Side-chain replacements in an antibody against a GIY-YIG domain protein

The antibody Fv studied here covers a mostly helical surface of a bacterial GIY-YIG domain-containing protein, where hydrophobic side chains lie among polar and positively charged ones. All structures are computed rather than measured, so every effect on binding is a prediction.

Target sequence: MFYVYILQSDKTKHLYKGLTSDLKERFNRHNSGKVISTKSGKPWKLIYYEAYSNKTLARKTELFYKSSQGRMQLNKKLGLC

Starting antibody: VH: QVQLQESGPGLVKPSETLSLTCTVSGFSVSTNAWHWVRQAPGKGLEWLGVINPFGNTNYNTPFTSRLTISVDTSKNQFSLKLSSVTAADTAVYYCAREDDEGALHWGQGTLVTVSS VL: EIVLTQSPDFQSVTPKEKVTITCRASQSLDRYLHWYQQKPDQSPKLLIKHASTLESGIPSRFSGSGSGTDFTLTINSLEAEDAATYYCQQSYSFPPTFGQGTKLEIK

The two are predicted to dock like this:
Amino acid sequence: MFYVYILQSDKTKHLYKGLTSDLKERFNRHNSGKVISTKSGKPWKLIYYEAYSNKTLARKTELFYKSSQGRMQLNKKLGLC
Amino acid sequence: QVQLQESGPGLVKPSETLSLTCTVSGFSVSTNAWHWVRQAPGKGLEWLGVINPFGNTNYNTPFTSRLTISVDTSKNQFSLKLSSVTAADTAVYYCAREDDEGALHWGQGTLVTVSS
Amino acid sequence: EIVLTQSPDFQSVTPKEKVTITCRASQSLDRYLHWYQQKPDQSPKLLIKHASTLESGIPSRFSGSGSGTDFTLTINSLEAEDAATYYCQQSYSFPPTFGQGTKLEIK
């Protein structure tokens, strides 16, 4: 399974969008400071994820959530706007 | 080092189709959303449209009937076609890469003049 | 669609002055507001993203602040090369929109 996941920084409230095959392991790396792009925003909460059997579709979904269109749709879905 | 370069004819006759290509280097065209924006001489910035990583497009309302944005992944390019042009379409046309926060990273721009 | 209104439209400024440009949104943007510099005959250049994050390679005399509806770009000690038009742009709601621009000239 391939997971498209959304973290929210408790510090900045900024969203991080990622893709992984091992969600528990990847989440622990973010909060232990082992991911450079998210180190300054610790601690992070896992607020949402989607699971896909198709890696190509999971990757496209991740890229969509990184776009303005995808972010707006995601924020509405998650009650952040 | 990321480069966006617009190319195409600088002069287009009224009623014809304006056609531009943006060549992308340093990024894969399939990893981002890509925008077209224009600026008439001495005027502000006007957003035209975007193509997303799924290949779906969204166009600014005045342009929905005349505008087509497409991607060629084999050439790492995306393109603009604007049909039925008039003098009002004379502008500098910019391609742009959208980053993760929705900020735009601009090409150099190309002037397109619509004139008989 | 979200309207961005910049102030002032034009300012003639002396080198080493502190310059402040404002951008006001018709609705909350959270922090999804970006600033661009456009020098004469050049494309827009990203200065500040997400209200306050300075883009790599941009001089530290530039700073951004604000959230919600009111945003400010500050040039702490103006240099001659800063003569340009400045635009704000929102990415909070689709479609993206721009402010009308603020032109800075050197006295």

Residues are numbered sequentially along each chain. The heavy chain lies over the target from L57 to S68, while the light chain meets target H14, Q69, R71 and M72. Each mutant is made from, and compared with, the baseline, meaning the best design so far.

1. Heavy E98Q is paired with light Y32Q. Heavy E98, in CDR-H3, rests against target S67 and S68 and hydrogen-bonds to the backbone and side chain of S68; light Y32, in CDR-L1, lies against target R71. The mutant is a far poorer predicted binder and is set aside. Its pose is uncertain. Losing a charged hydrogen-bond acceptor or an aromatic face beside arginine could each be costly, but the effects cannot be separated.

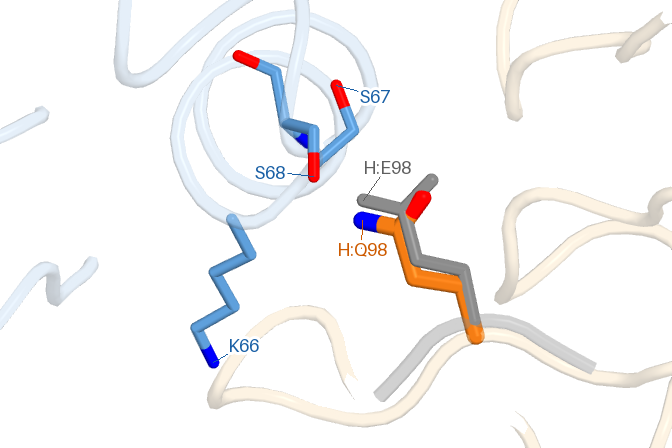
Heavy E98Q is overlaid on the baseline pose near target K66, S67 and S68, with the old side chain gray, the new one orange and target residues blue. In every panel, a dashed line is a polar contact in that particular model; a bond that most other predictions lack is treated as absent in the text.

2. Heavy N52I accompanies light F94A. Heavy N52, in CDR-H2, grazes target F64 and Q69, while light F94, in CDR-L3, sits against Q69 and M72. The mutant is predicted to bind more weakly, and the baseline stands. No reliable pose emerges. Removing the ring may sacrifice buried surface, though the branched isoleucine could also be responsible.

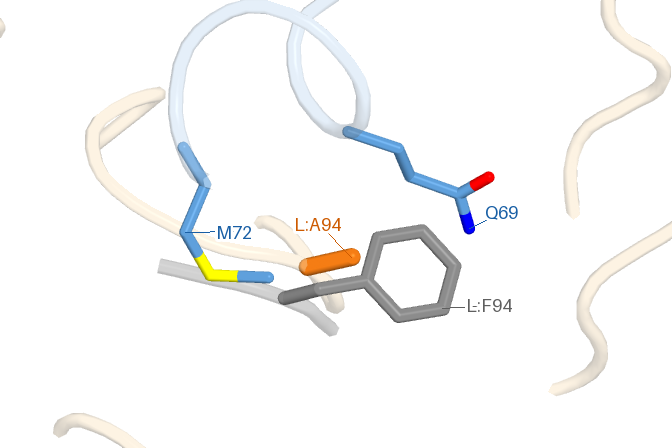
Light F94A is shown with target Q69 and M72.

3. Light P96F replaces a CDR-L3 proline that makes no consistent contact with the target. This mutant is expected to be a much stronger binder and becomes the baseline. The new ring presses against target S68, probably filling space that proline cannot reach.

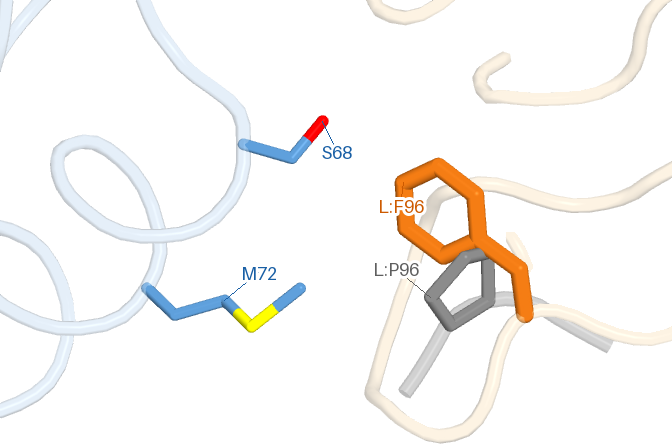
Light P96F is shown with target S68 and M72.

4. Heavy N52F replaces an asparagine that now rests on target F64 and hydrogen-bonds to Q69. By the model, the mutant is far less likely to bind, and it is dropped. The phenylalanine touches target F64, S67 and Q69, and heavy N56 gains a hydrogen bond to Q69. Added contacts need not mean a better fit: the ring may crowd this partly polar site.

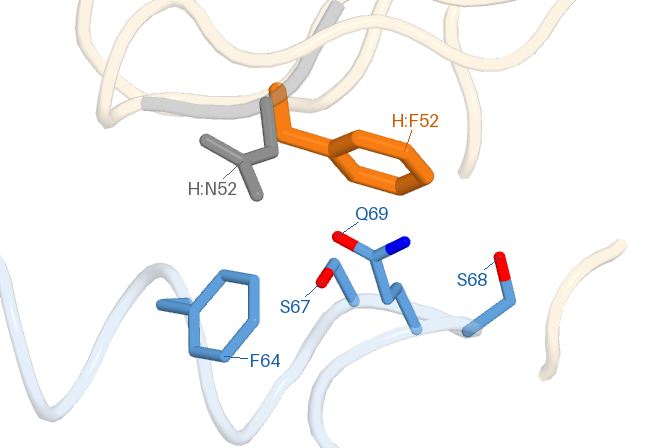
Heavy N52F is shown with target F64, S67, S68 and Q69.

5. Heavy F54Y adds a hydroxyl to a CDR-H2 ring nestled among target L57, K60, T61 and F64. Predicted binding is about the same, so phenylalanine stays. Tyrosine keeps the K60 and F64 contacts and hydrogen-bonds to T61, but loses L57. The polar gain plausibly offsets the hydrophobic loss.

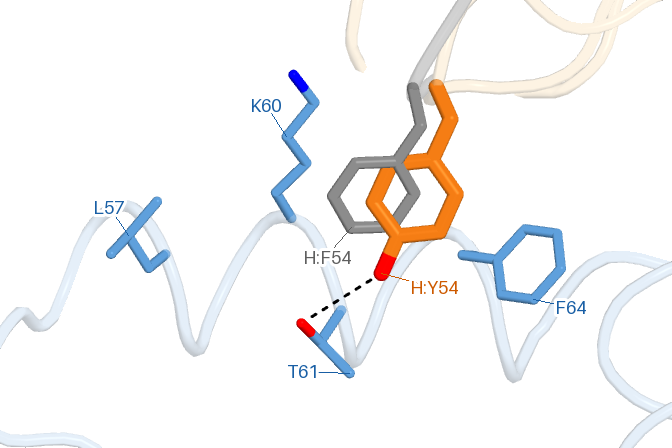
Heavy F54Y is shown with target L57, K60, T61 and F64.

6. Heavy F54Y, at the same hydrophobic patch, is combined with heavy D100E, which lengthens a CDR-H3 side chain lying against target K66. The mutant is a comparable predicted binder, and neither replacement is kept. Tyrosine again hydrogen-bonds to target T61, and glutamate preserves both the negative charge and the K66 contact, so its extra length appears to add little.

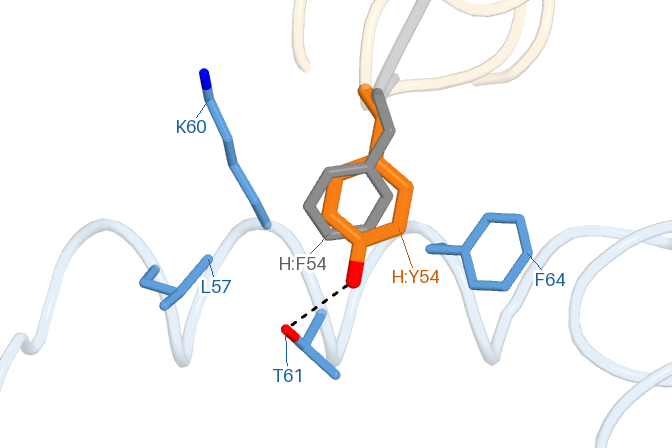
Heavy F54Y, one replacement of the pair, is shown with target L57, K60, T61 and F64.

7. Light Y92Q alters a CDR-L3 residue whose backbone hydrogen-bonds to target R71. Expected binding hardly changes, and the baseline is retained. Glutamine bonds to R71 through its side chain instead, apparently an even exchange.

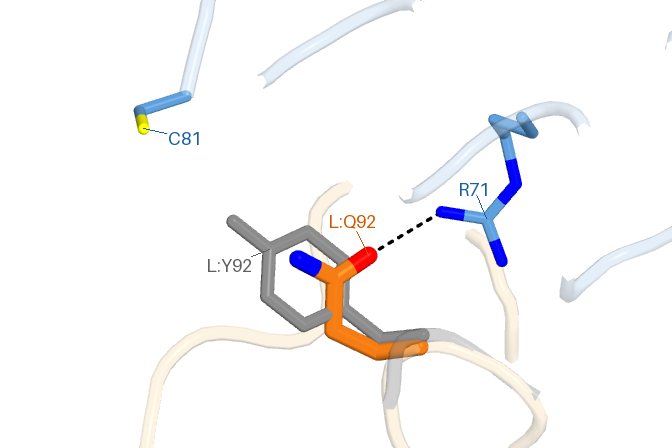
Light Y92Q is shown with target R71 and C81.

8. Light S93N changes a CDR-L3 serine that only brushes target M72. The model finds this mutant about as likely to bind, and serine stays. Asparagine makes equally little contact, suggesting that neither small polar side chain contributes much here.

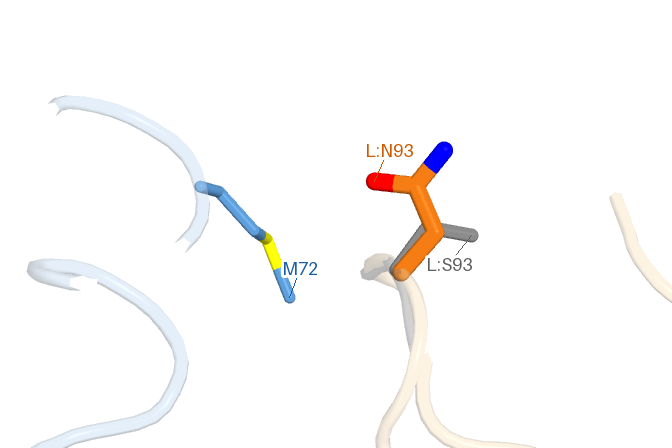
Light S93N is shown with target M72.

9. Heavy D100T removes the negative charge next to target K66. The mutant is predicted to bind about as tightly and is not adopted. Threonine still touches K66, while heavy P53 trades contact with target L63 for packing and a backbone hydrogen bond with K60. Charge at heavy position 100 thus seems dispensable, despite the neighboring lysine.

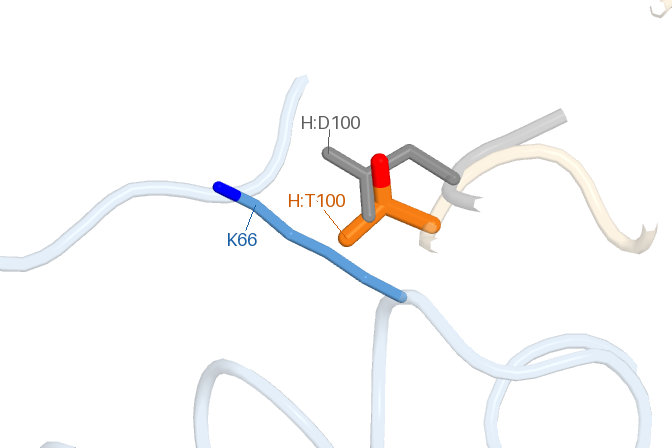
Heavy D100T is shown with target K66.

10. Light R31L replaces a CDR-L1 arginine in glancing contact with H14, on a target strand. Predicted affinity is essentially unchanged, and arginine remains. Leucine also just skims H14, probably burying too little surface to matter.

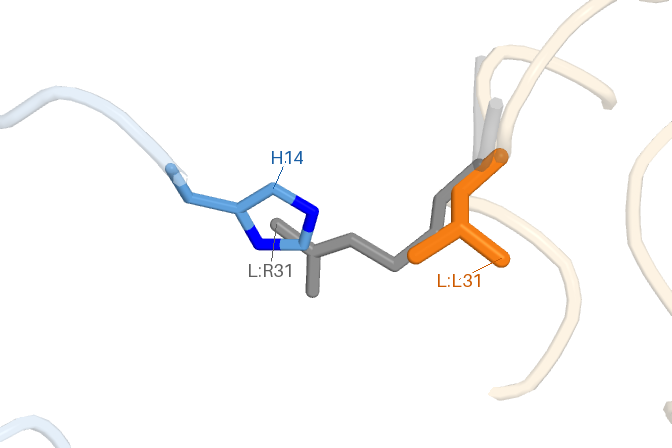
Light R31L is shown with target H14.

11. Heavy N52R is made with light Y92I. The asparagine contacts target F64 and Q69, and the tyrosine backbone bonds to target R71. The mutant is expected to be a much weaker binder and is discarded. It cannot be placed reliably on the target. Since light position 92 tolerates glutamine and heavy position 52 fares poorly with phenylalanine, the long, charged arginine is the likelier cause, although its effect is not isolated.

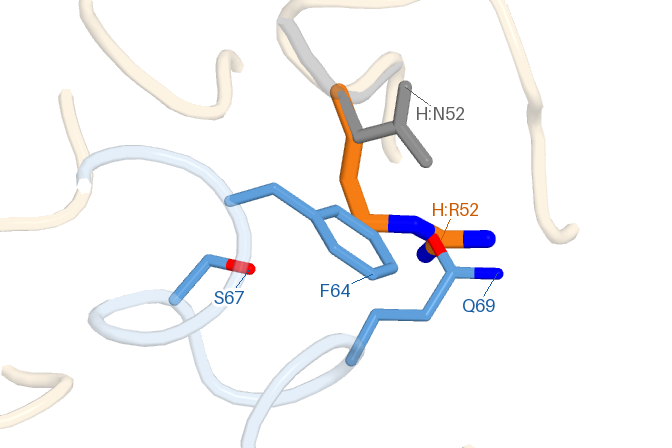
Heavy N52R is overlaid on the baseline pose near target F64, S67 and Q69.

12. Heavy T31L is joined by heavy N52G. The CDR-H1 threonine lies against target L63, while the asparagine rests on F64 and bonds to Q69. The mutant is a better predicted binder, and both replacements enter the baseline alongside light P96F. Leucine reaches target K60 as well as L63, whereas glycine scarcely meets Q69. Heavy P53 shifts its contact from L63 to K60, and the backbones of heavy P53 and N56 gain hydrogen bonds to target K60 and Q69, respectively. Leucine may add hydrophobic packing and glycine may let CDR-H2 settle, but neither can be credited alone.

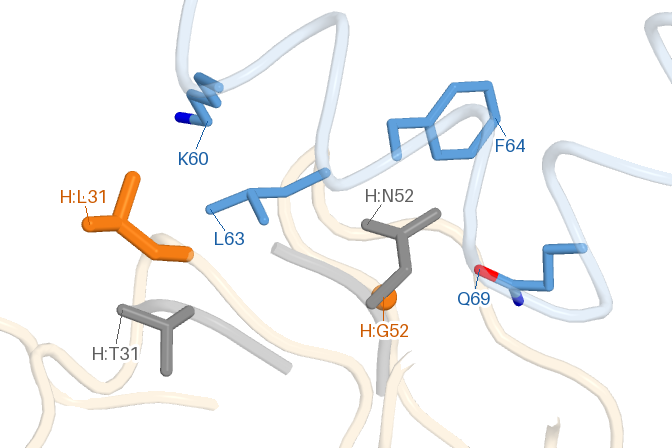
Heavy T31L and N52G are shown with target K60, L63, F64 and Q69.

13. Heavy L31M is paired with light F94Y. The leucine touches target K60 and L63, and the phenylalanine now touches S68, Q69 and M72. Modeled binding is about level, leaving the baseline unchanged. Methionine additionally reaches target R59. Tyrosine keeps Q69 and M72 and bonds to the Q69 backbone but loses S68, and light R31 loses a hydrogen bond to target H14. These gains and losses may cancel.

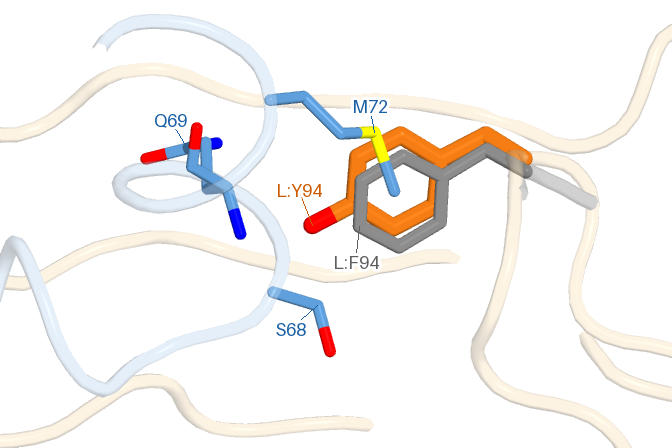
Light F94Y is shown with target S68, Q69 and M72.

14. Light F94Q substitutes an amide for the ring against target S68, Q69 and M72. The mutant is predicted to bind far more weakly and is not kept. Glutamine hydrogen-bonds to S68 and Q69 but gives up M72. Light Y32 gains a bond to target R71 and light S93 meets M72, yet heavy N56 and N58 lose their bonds to Q69, as does light D30 to target H14. The ring probably supplies packing that supports the surrounding polar network.

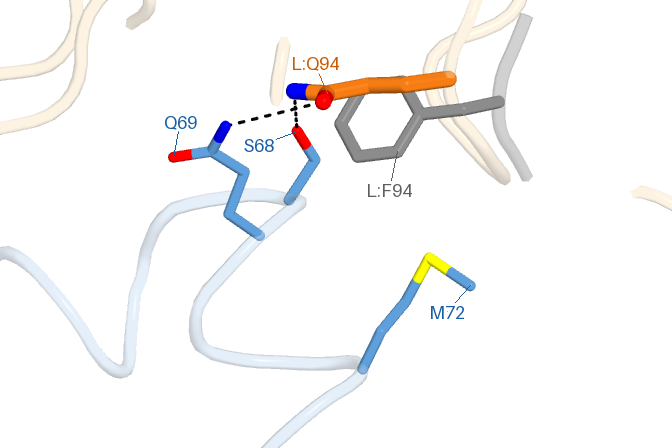
Light F94Q is shown with target S68, Q69 and M72.

15. Heavy G102Y is combined with light Y32P. The CDR-H3 glycine grazes target S68, and the tyrosine lies against target R71. The mutant is expected to bind about equally well, so the baseline holds. The new heavy tyrosine bonds to target K17 and contacts K66, S67, S68 and R71, and heavy E98 gains packing against S68. Proline hardly reaches R71, so one ring may be compensating for the loss of the other.

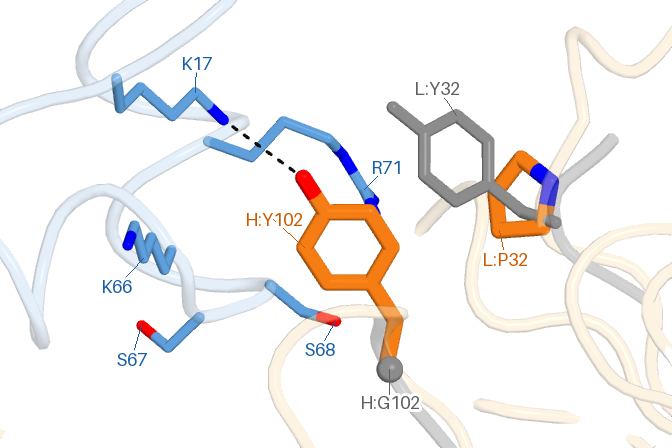
Heavy G102Y and light Y32P are shown with target K17, K66, S67, S68 and R71.

16. Heavy G52Y puts a ring in place of the glycine that skims target Q69. This mutant is a much poorer predicted binder, and glycine stays. Tyrosine contacts target F64, S67 and Q69, but hydrogen bonds disappear from heavy N56 and N58 to Q69 and from light R31 to H14. As with phenylalanine, bulk here probably disturbs the seating of the loop.

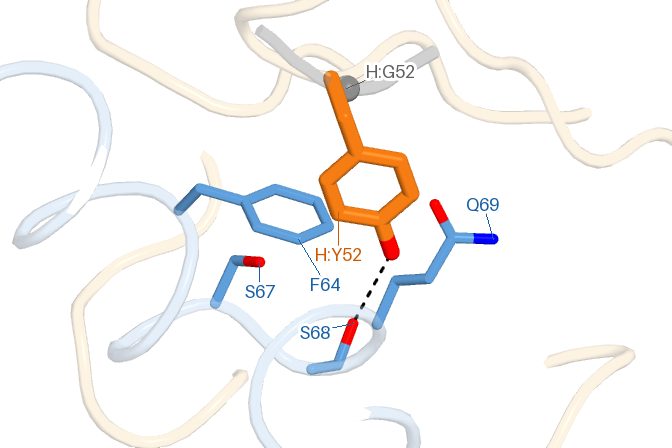
Heavy G52Y is shown with target F64, S67, S68 and Q69.

The best design is mutant 12, carrying heavy T31L, heavy N52G and light P96F. It is a far better predicted binder than the starting antibody, and its interface is modeled with confidence.

Final antibody: VH: QVQLQESGPGLVKPSETLSLTCTVSGFSVSLNAWHWVRQAPGKGLEWLGVIGPFGNTNYNTPFTSRLTISVDTSKNQFSLKLSSVTAADTAVYYCAREDDEGALHWGQGTLVTVSS VL: EIVLTQSPDFQSVTPKEKVTITCRASQSLDRYLHWYQQKPDQSPKLLIKHASTLESGIPSRFSGSGSGTDFTLTINSLEAEDAATYYCQQSYSFPFTFGQGTKLEIK

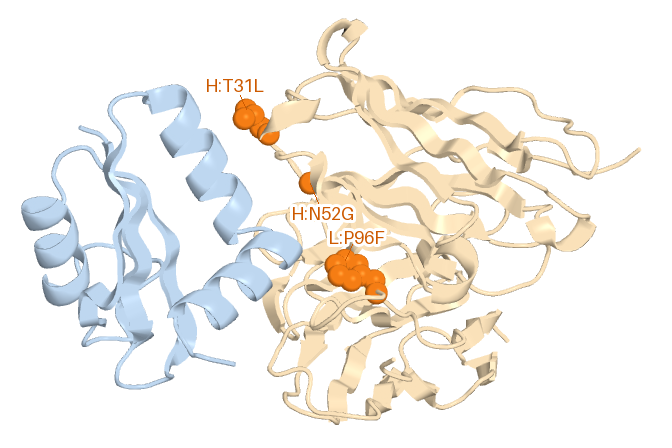
The final complex is shown with the target pale blue, the antibody pale orange and side chains that differ from the start as orange spheres.

Against this target, the predictions favor aromatic rings at light 96, against target S68; at light 94, against Q69 and M72; and at heavy 54, against K60 and F64. Phenylalanine serves at all three, and tyrosine appears tolerated at the latter two. They also favor a hydrophobic side chain at heavy 31, over target K60 and L63, together with glycine at heavy 52.

Around this packing, the favored interface has hydrogen bonds from heavy E98 to target S68, heavy N56 and N58 to Q69, light D30 and R31 to H14, and the light S91 and Y92 backbones to R71, which light Y32 also covers. Heavy 100 and light 31, 92 and 93 accept the single replacements tested without predicted gain. The predictions argue against bulk at heavy 52, removing the ring at light 94, and changing heavy E98 and light Y32 together to glutamine.